# Mutating an antibody Fv against a gammaproteobacterial antitoxin domain protein

The target is an antitoxin Xre/MbcA/ParS-like toxin-binding domain-containing protein from Gammaproteobacteria.

Target sequence: MNIRDGLPASRLAEFESTVSRVPAMLNILELRSSGARPAYRQATETLALTLLTFGTPDEARHYLHKRTSRLAGTTPLACIKDSDASCEMVIEDLFRIIEGYVF

Starting Fv, numbered sequentially along each chain: VH: QVQLQQSGAEVKKPGESLKISCKGSGYSFKYFVIGWVRQMPGKGLEWMGIIGTLQSKTRYSPSFQGQVTISADKSISTAYMQWSSLKASDTAMYYCARTEQFSIVRPGRRNNLPFDIWGQGTMVTVSS VL: DIQMTQSPSTLSASVGDRVTITCRASQSISNYVAWYQQKPGKAPKLLIYQTSKLLSGVPSRFSGSESGTEFTLTISSLQPDDFATYYCQQASSSPITFGQGTKLEIK

This is the structural model for those sequences.
Amino acid sequence: MNIRDGLPASRLAEFESTVSRVPAMLNILELRSSGARPAYRQATETLALTLLTFGTPDEARHYLHKRTSRLAGTTPLACIKDSDASCEMVIEDLFRIIEGYVF
Amino acid sequence: QVQLQQSGAEVKKPGESLKISCKGSGYSFKYFVIGWVRQMPGKGLEWMGIIGTLQSKTRYSPSFQGQVTISADKSISTAYMQWSSLKASDTAMYYCARTEQFSIVRPGRRNNLPFDIWGQGTMVTVSS
Amino acid sequence: DIQMTQSPSTLSASVGDRVTITCRASQSISNYVAWYQQKPGKAPKLLIYQTSKLLSGVPSRFSGSESGTEFTLTISSLQPDDFATYYCQQASSSPITFGQGTKLEIK
Repeated sequence: MNIRDGLPASRLAEFESTVSRVPAMLNILELRSSGARPAYRQATETLALTLLTFGTPDEARHYLHKRTSRLAGTTPLACIKDSDASCEMVIEDLFRIIEGYVF
Repeated sequence: QVQLQQSGAEVKKPGESLKISCKGSGYSFKYFVIGWVRQMPGKGLEWMGIIGTLQSKTRYSPSFQGQVTISADKSISTAYMQWSSLKASDTAMYYCARTEQFSIVRPGRRNNLPFDIWGQGTMVTVSS
Repeated sequence: DIQMTQSPSTLSASVGDRVTITCRASQSISNYVAWYQQKPGKAPKLLIYQTSKLLSGVPSRFSGSESGTEFTLTISSLQPDDFATYYCQQASSSPITFGQGTKLEIK
């Protein structure tokens, strides 16, 4: 799935800028546990979407580390680290959160 | 290209039912909100309601609550508006439109819903 | 409900003129105000969102501002393509409401 297809034109520049900043933010998000990055590109973009969704690194970090039934009792971070398929589960969860705030 | 394609013009009699459609293409339809807007002949724009297409959550204008049903099928990127019993006063152009705003979503901030992409409209004529 | 009272109802102007269209909200609202252009037989087109943010591809002669409960669309130098009907919209509070429209005609 291409995250950009779910973003309005007005947000694309901010998204790309956020993508480029993700590597510098891994410490703040408490993500520097291991070196392996099997799905680095999509994982980076999913983290960027997380930052965009919550607006602060602290709120993004809280989301990433909290177990949720929406993800079968696992954390969004574990899903992002696991595979492109589980990243897509997080992407959809983030868009569900965005939709929920509109209503 | 991002677009919303609406179903064709309708000529109906009072009391008949109608369901019109709005199909999105060129973007991830299920991740945007769709709104419906009425324009009676020679008149301005009236907001009818919105639907979140991912979870099918709806919000109606009080003026249209109970008068129409808004729905969506995200599997075919399509939103719908439906009347169970049309009236002559339902004669109007009906637009669907996509909200441009994904921006900052915070508790307590609502209805920041500019409509950036519009369908071409469906003319509905109800006459005996 | 928040009413958006748009004025004038009709505005006659010449190419090159600076024109101003106003919407007044019936109470204090946020900056979630948008402006649309509509030509006969066509769907509305978004020009401005959040009071003053110009949508990509909209000419820079269009601008938006606010003062108190008044929201203003300005065209700095009117072009032939700009003759249309203009609508404001608030989305600060449900229900979403539009102004009544301003028809901008060639003088």

All structures and outcomes below are computed, and none has been confirmed by experiment.

## 1. VH V33A

VH Val33, in CDR-H1, rests against target Val102 and Phe103. Were the binder to take on V33A, the predicted result would be essentially no change in binding. Alanine still reaches Phe103, and the lost Val102 contact appears dispensable. The starting design remains the incumbent, the best design so far.

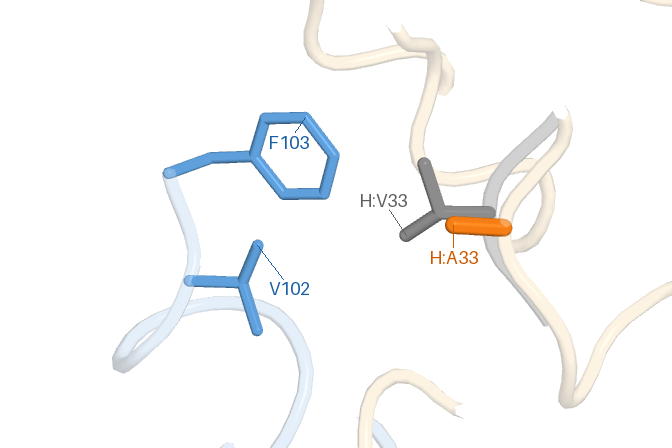
VH V33A beside target Val102 and Phe103, with the old side chain gray, the new one orange and target residues blue. Here and below, any dashes link polar atoms that lie close in one sampled model; the text goes by what most predictions agree on, which may be fewer bonds.

## 2. VH Y27R

VH Tyr27, in CDR-H1, only grazes target Asp5. The Y27R mutant's modelled grip is about as tight as before, so the incumbent stands. Arginine brushes target Met1. Elsewhere, gains such as hydrogen bonds to the target backbone at Asp5 and Ala9 may offset the loss of VH Ser28's bond to Asp5 and of VH Phe32's contacts with target Gly6 and Leu7.

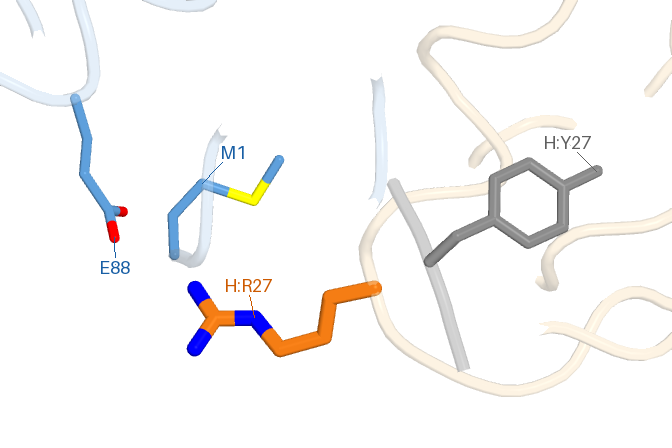
VH Y27R with target Met1 and Glu88, the old binder overlaid on the new pose.

## 3. VH I50D, T53G, T58L and S103M

In CDR-H2, VH Ile50 lies against target Phe103, VH Thr58 skims it, and VH Thr53 hydrogen-bonds to target Glu99 through its backbone. VH Ser103, in CDR-H3, meets target Arg11. Assessed together, these mutations leave the binder predicted to fall far short of the incumbent. No reliable pose emerges. Placing a charge against the Phe103 ring is one plausible cost, though it is not tested alone.

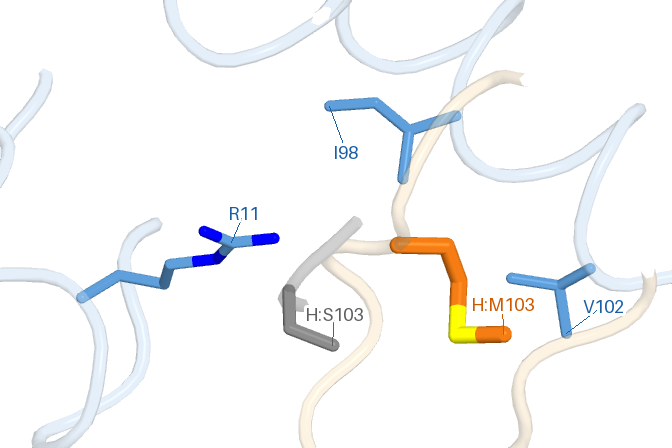
VH S103M with target Arg11, Ile98 and Val102.

## 4. VH L54Y

VH Leu54, in CDR-H2, sits against Glu92, Phe95 and Arg96 on a target helix, and its backbone bonds to Glu99. Against the target, the L54Y mutant is predicted to perform worse than the incumbent. Its placement is uncertain, but a long, rigid ring may fit this helical surface less well than leucine does.

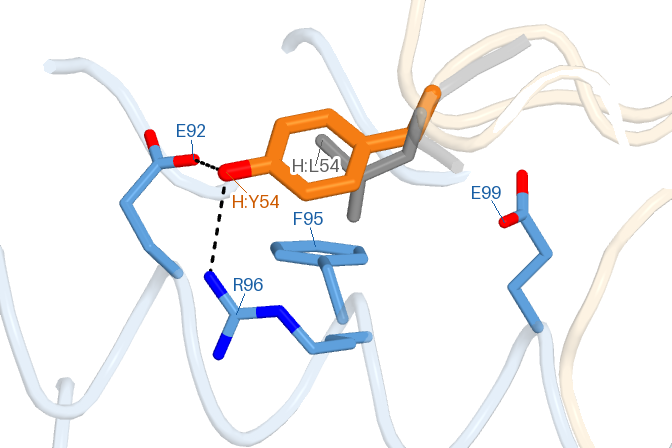
VH L54Y with target Glu92, Phe95, Arg96 and Glu99.

## 5. VH Q55L, Q101V, I104P and N111P

VH Gln55, in CDR-H2, contacts and hydrogen-bonds to target Arg96 and Glu99. In CDR-H3, VH Gln101 and Ile104 lightly touch target Pro8 and Arg11 respectively, while VH Asn111 has no lasting contact. Owing to these mutations, the modelled complex strengthens, and the mutant becomes the incumbent.

VH Leu55 gives up glutamine's side-chain hydrogen bonds but keeps the packing and the backbone bond to Glu99. VH Val101 now meets target Val102, VH Pro104 meets target Gly55, and VH Pro111 lies against target Tyr101 and Val102. VH Phe102 also reaches target Leu49, and the VH Arg109 backbone bonds to Tyr101. Added nonpolar contact and a loop stiffened by prolines may explain the gain, but no single mutation can be credited.

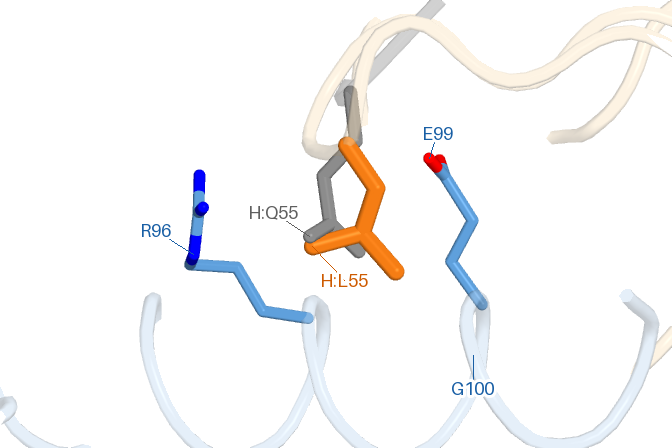
VH Q55L with target Arg96, Glu99 and Gly100.

## 6. VH Y31T, K57G, R59N and F102M

VH Tyr31 covers target Met1, Gly6 and Phe95. VH Lys57 and Arg59 lie against target Phe103, with Arg59 also bonding to the target's C-terminal backbone. VH Phe102 fills a largely nonpolar site that includes target Leu7, Pro8, Leu49, Leu52 and Ile98. In silico, this set should lower affinity sharply, and the incumbent stays. The model cannot place the mutant with confidence, perhaps because all three heavy-chain loops lose long or aromatic side chains at once.

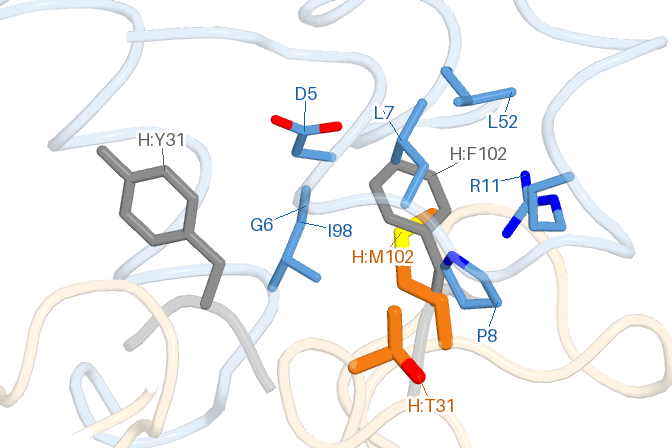
VH F102M and Y31T with target Asp5, Gly6, Leu7, Pro8, Arg11, Leu52 and Ile98.

## 7. VH Y31H, F32W, L55I and V101T

VH Tyr31 and Phe32 together cover target Met1, Gly6 to Pro8, and Phe95. VH Leu55 contacts target Arg96 and Glu99, and VH Val101 contacts target Val102. Were the binder to adopt these mutations, the predicted result would be a loss of binding strength, so they are dropped.

All four positions keep their partners. VH Trp32 adds a hydrogen bond to the target Asp5 backbone, VH Ile55 reaches target Phe103, and VH Thr101 reaches target Ile98, while VH Val33 loses Phe103. The contacts do not explain the decline, though histidine and threonine bring more polarity to nonpolar surfaces.

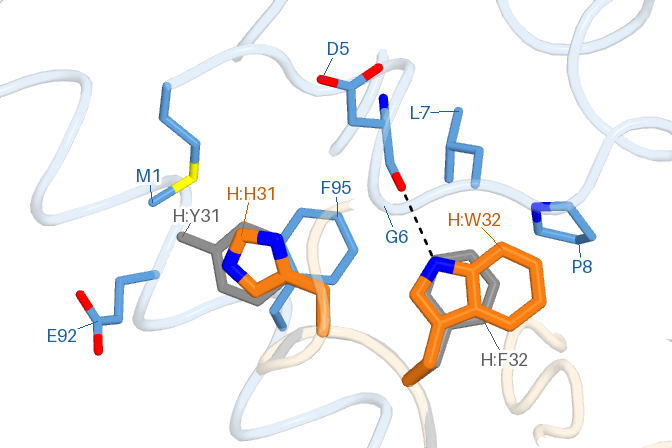
VH F32W and Y31H with target Met1, Asp5, Gly6, Leu7, Pro8, Glu92 and Phe95.

## 8. VH G52F

VH Gly52, in CDR-H2, makes only glancing contact with target Glu99 and Phe103. The G52F mutant's predicted grip is far looser than the incumbent's. No dependable pose results. The loop may pass too close to the target to admit a ring, or it may need glycine's backbone freedom.

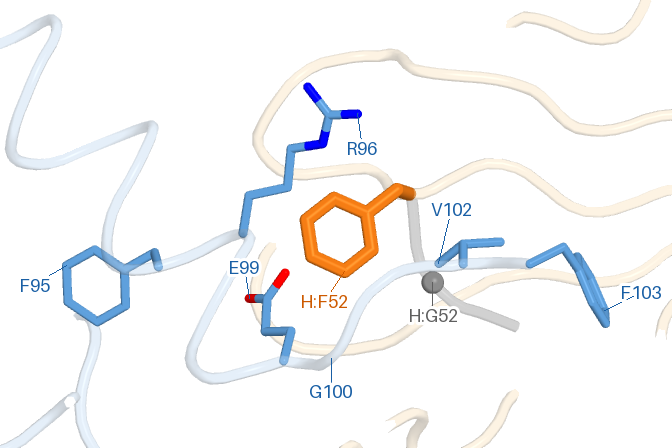
VH G52F with target Phe95, Arg96, Glu99, Gly100, Val102 and Phe103.

## 9. VH S28I

VH Ser28, in CDR-H1, touches target Asp5, and their backbones share a hydrogen bond. Assessed with S28I, the binder is predicted to outperform the incumbent, which it replaces. Isoleucine preserves the bond and extends the contact to target Met1 and Gly6. Burying more nonpolar surface at the target's N-terminus probably outweighs a lost contact between VH Leu113 and target Val102.

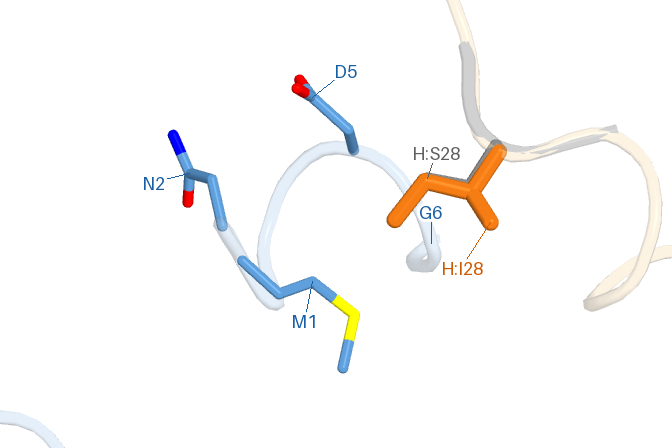
VH S28I with target Met1, Asn2, Asp5 and Gly6.

## 10. VH K57N

VH Lys57, in CDR-H2, lies against Phe103, the target's last residue. The K57N mutant is predicted to perform far worse than the incumbent and is not kept. Asparagine still touches Phe103, but VH Arg59 loses its bond to the target Val102 backbone and VH Pro104 leaves target Gly55. Lysine's length and positive charge may suit the aromatic ring, the terminal carboxylate and nearby target Glu99.

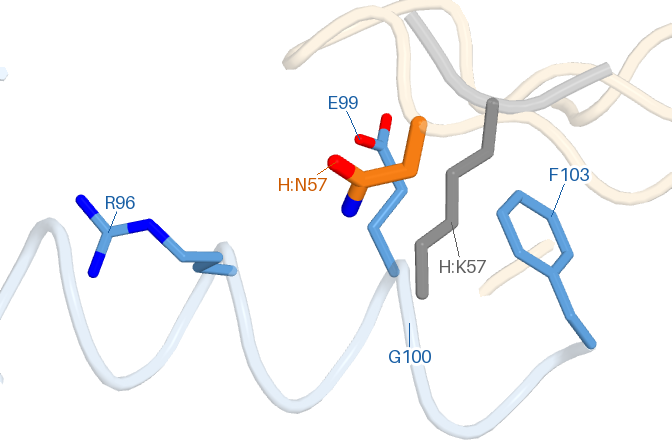
VH K57N with target Arg96, Glu99, Gly100 and Phe103.

## 11. VH G52I

VH Gly52 sits at the edge of contact with target Glu99 and Phe103. Owing to G52I, the modelled complex weakens greatly, and the incumbent holds. The pose is again unresolved. Since a branched aliphatic residue fares as poorly as an aromatic one, the position may tolerate little or no side chain.

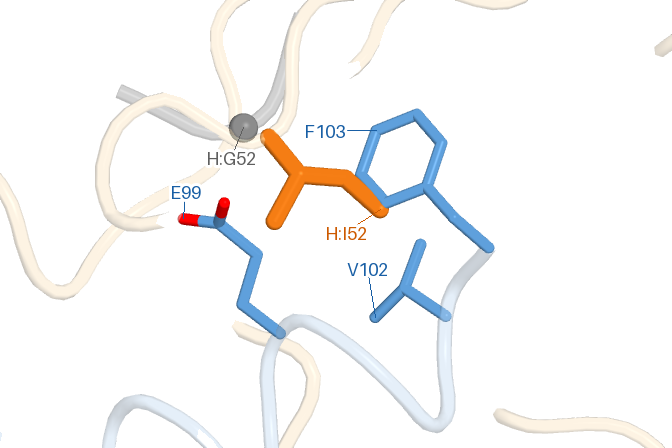
VH G52I with target Glu99, Val102 and Phe103, the mutant overlaid on the earlier pose.

## 12. VH Y31L, G52Q, P104Y and R106F

In the incumbent, VH Tyr31 spans target Met1, Gly6, Ile91, Glu92 and Phe95, and VH Gly52 skirts target Glu99 and Phe103. VH Pro104 and Arg106 meet target Gly55, and the Arg106 backbone bonds to target Tyr101. In silico, the combination should reduce affinity steeply, so it is discarded. It yields no trustworthy pose. Replacing Gly52 could suffice, which leaves the other mutations hard to judge.

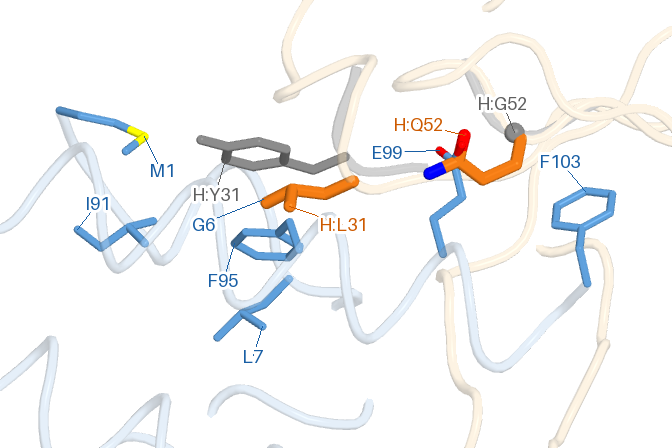
VH Y31L and G52Q with target Met1, Gly6, Leu7, Ile91, Phe95, Glu99 and Phe103, the mutant overlaid on the earlier pose.

## 13. VH L54P, S56E and R110K with VL Y49V

VH Leu54 rests on the target helix and bonds through its backbone to Glu99, which VH Ser56 just reaches. VH Arg110 grazes target Tyr101, and the framework residue VL Tyr49 contacts target Ser10. Were the binder to carry these mutations, a large loss of binding would be expected, so the incumbent remains. No pose is well supported. Proline has no backbone NH to donate, and a new glutamate could repel Glu99, but neither effect is isolated.

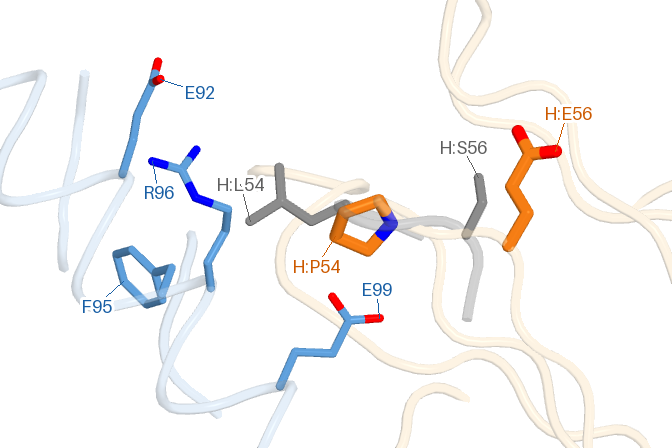
VH L54P and S56E with target Glu92, Phe95, Arg96 and Glu99.

## 14. VH Y27L, G52N, S56N and R109E

VH Tyr27 brushes target Asp5, VH Gly52 and Ser56 border target Glu99, and the VH Arg109 backbone bonds to target Tyr101. This mutant's computed grip is much looser than the incumbent's, and it is set aside. Its position on the target is uncertain. The result fits a need for glycine at VH 52, although the charge reversal at VH 109 may also contribute.

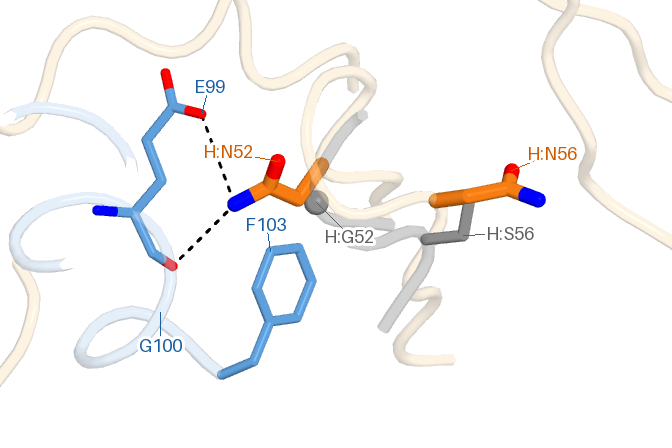
VH G52N and S56N with target Glu99, Gly100 and Phe103.

## 15. VH I50T, L55S, V105K and L113W

VH Ile50 contacts target Phe103, and VH Leu55 contacts target Arg96 and Glu99. VH Val105 lies against target Tyr101 and shares a backbone hydrogen bond with target Thr53, while VH Leu113 skims target Val102. Assessed as a group, the mutations are predicted to put the binder far behind the incumbent. The model settles on no pose. Exchanging three nonpolar contact residues for polar or charged ones is a possible cause.

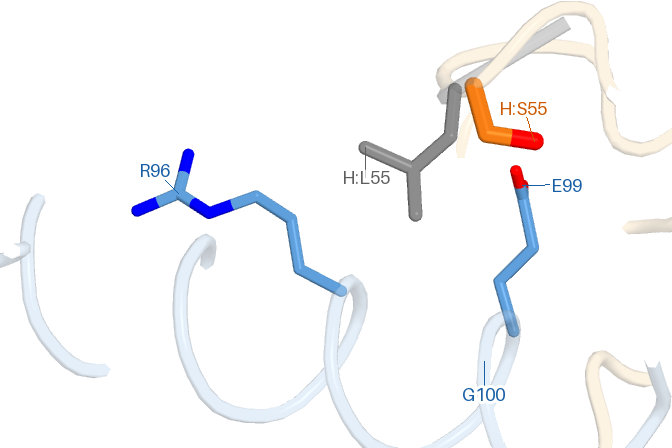
VH L55S with target Arg96, Glu99 and Gly100, the mutant overlaid on the earlier pose.

## 16. VH F102G

VH Phe102, in CDR-H3, nestles among target Leu7, Pro8, Arg11, Leu49, Leu52, Thr53, Phe95 and Ile98, with a backbone bond to Arg11. The F102G mutant is predicted to perform worse than the incumbent and is not adopted. Glycine keeps only faint contacts. VH Val101 gains target Ile98, but VH Pro104 and Val105 lose their hold on the target. The ring therefore appears both to fill the site and to position the neighboring loop residues.

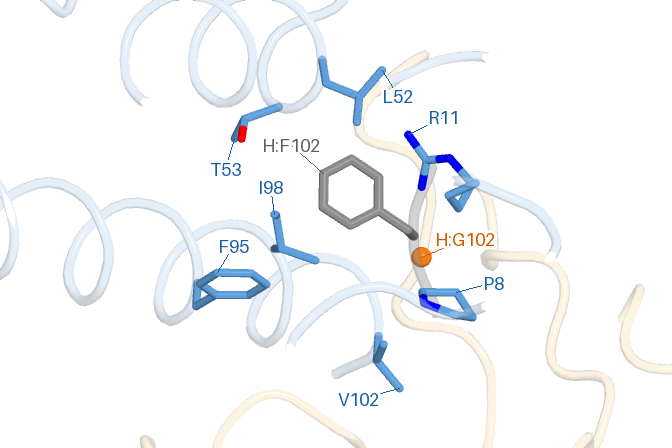
VH F102G with target Pro8, Arg11, Leu52, Thr53, Phe95, Ile98 and Val102.

## 17. VH I28M, F32D and L55V with VL Y49H

VH Ile28 and Phe32 cover target Met1 and Asp5 to Pro8. VH Leu55 meets target Arg96 and Glu99, and VL Tyr49 meets target Ser10. Owing to these mutations, the complex is predicted to weaken severely, leaving the incumbent in place. No credible pose is found. Aspartate at VH 32 is a likely contributor, since it would face nonpolar Leu7 and Pro8 near acidic Asp5, but it is not tested alone.

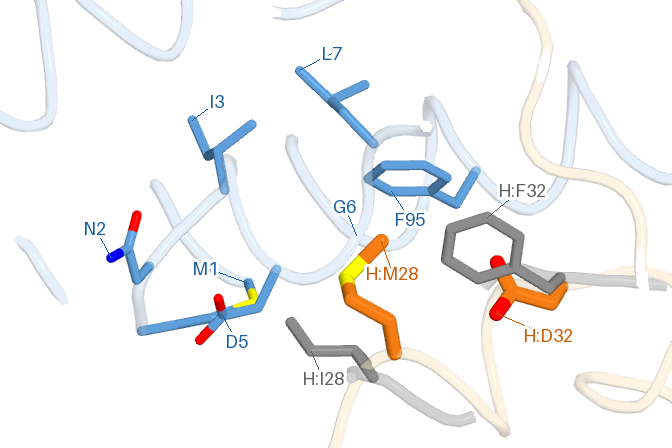
VH I28M and F32D with target Met1, Asn2, Ile3, Asp5, Gly6, Leu7 and Phe95, the mutant overlaid on the earlier pose.

## Final design and the target's preferences

The best design is mutant 9, which carries VH S28I, Q55L, Q101V, I104P and N111P. It is predicted to bind far better than the starting Fv, with moderate confidence in the modelled interface.

Final sequence: VH: QVQLQQSGAEVKKPGESLKISCKGSGYIFKYFVIGWVRQMPGKGLEWMGIIGTLLSKTRYSPSFQGQVTISADKSISTAYMQWSSLKASDTAMYYCARTEVFSPVRPGRRPNLPFDIWGQGTMVTVSS VL: DIQMTQSPSTLSASVGDRVTITCRASQSISNYVAWYQQKPGKAPKLLIYQTSKLLSGVPSRFSGSESGTEFTLTISSLQPDDFATYYCQQASSSPITFGQGTKLEIK

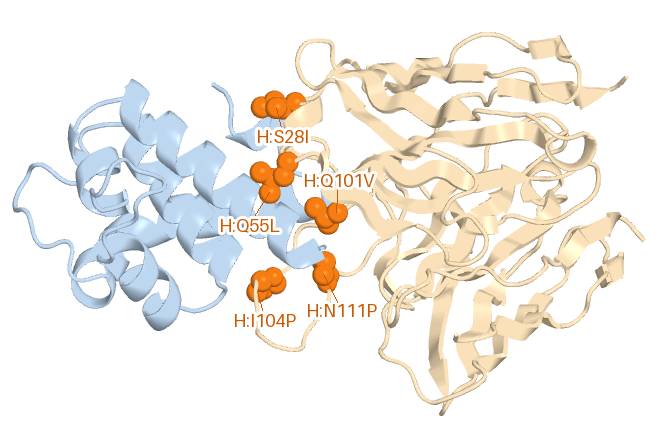
The final complex, with the target pale blue, the binder pale orange and side chains that differ from the start as orange spheres.

The predictions favor an interface carried almost entirely by VH, with nonpolar packing supported by backbone hydrogen bonds. At the target's N-terminus, they favor isoleucine over serine at VH 28, alongside the existing Tyr31 and Phe32, which are varied only in combinations. Along the target helix from Glu92 to Glu99, the preferred design keeps a salt bridge from VH Lys30 to Glu92, leucines at VH 54 and 55, and backbone bonds from CDR-H2 to Glu99. Target Phe103 is flanked by VH Ile50, Lys57 and Arg59, with the long, basic side chain at 57 especially important.

In CDR-H3, the predictions favor the VH Phe102 ring in the site lined by target Leu7, Leu49, Leu52 and Ile98. VH Val101, Pro104 and Pro111 are supported as a group with Leu55. VH 27 tolerates arginine and VH 33 tolerates alanine, without evident gain. The changes to avoid are replacing VH Gly52, putting tyrosine at VH 54 or asparagine at VH 57, and removing the VH Phe102 ring. With less certainty, the predictions also argue against polar or charged substitutions at the nonpolar contacts.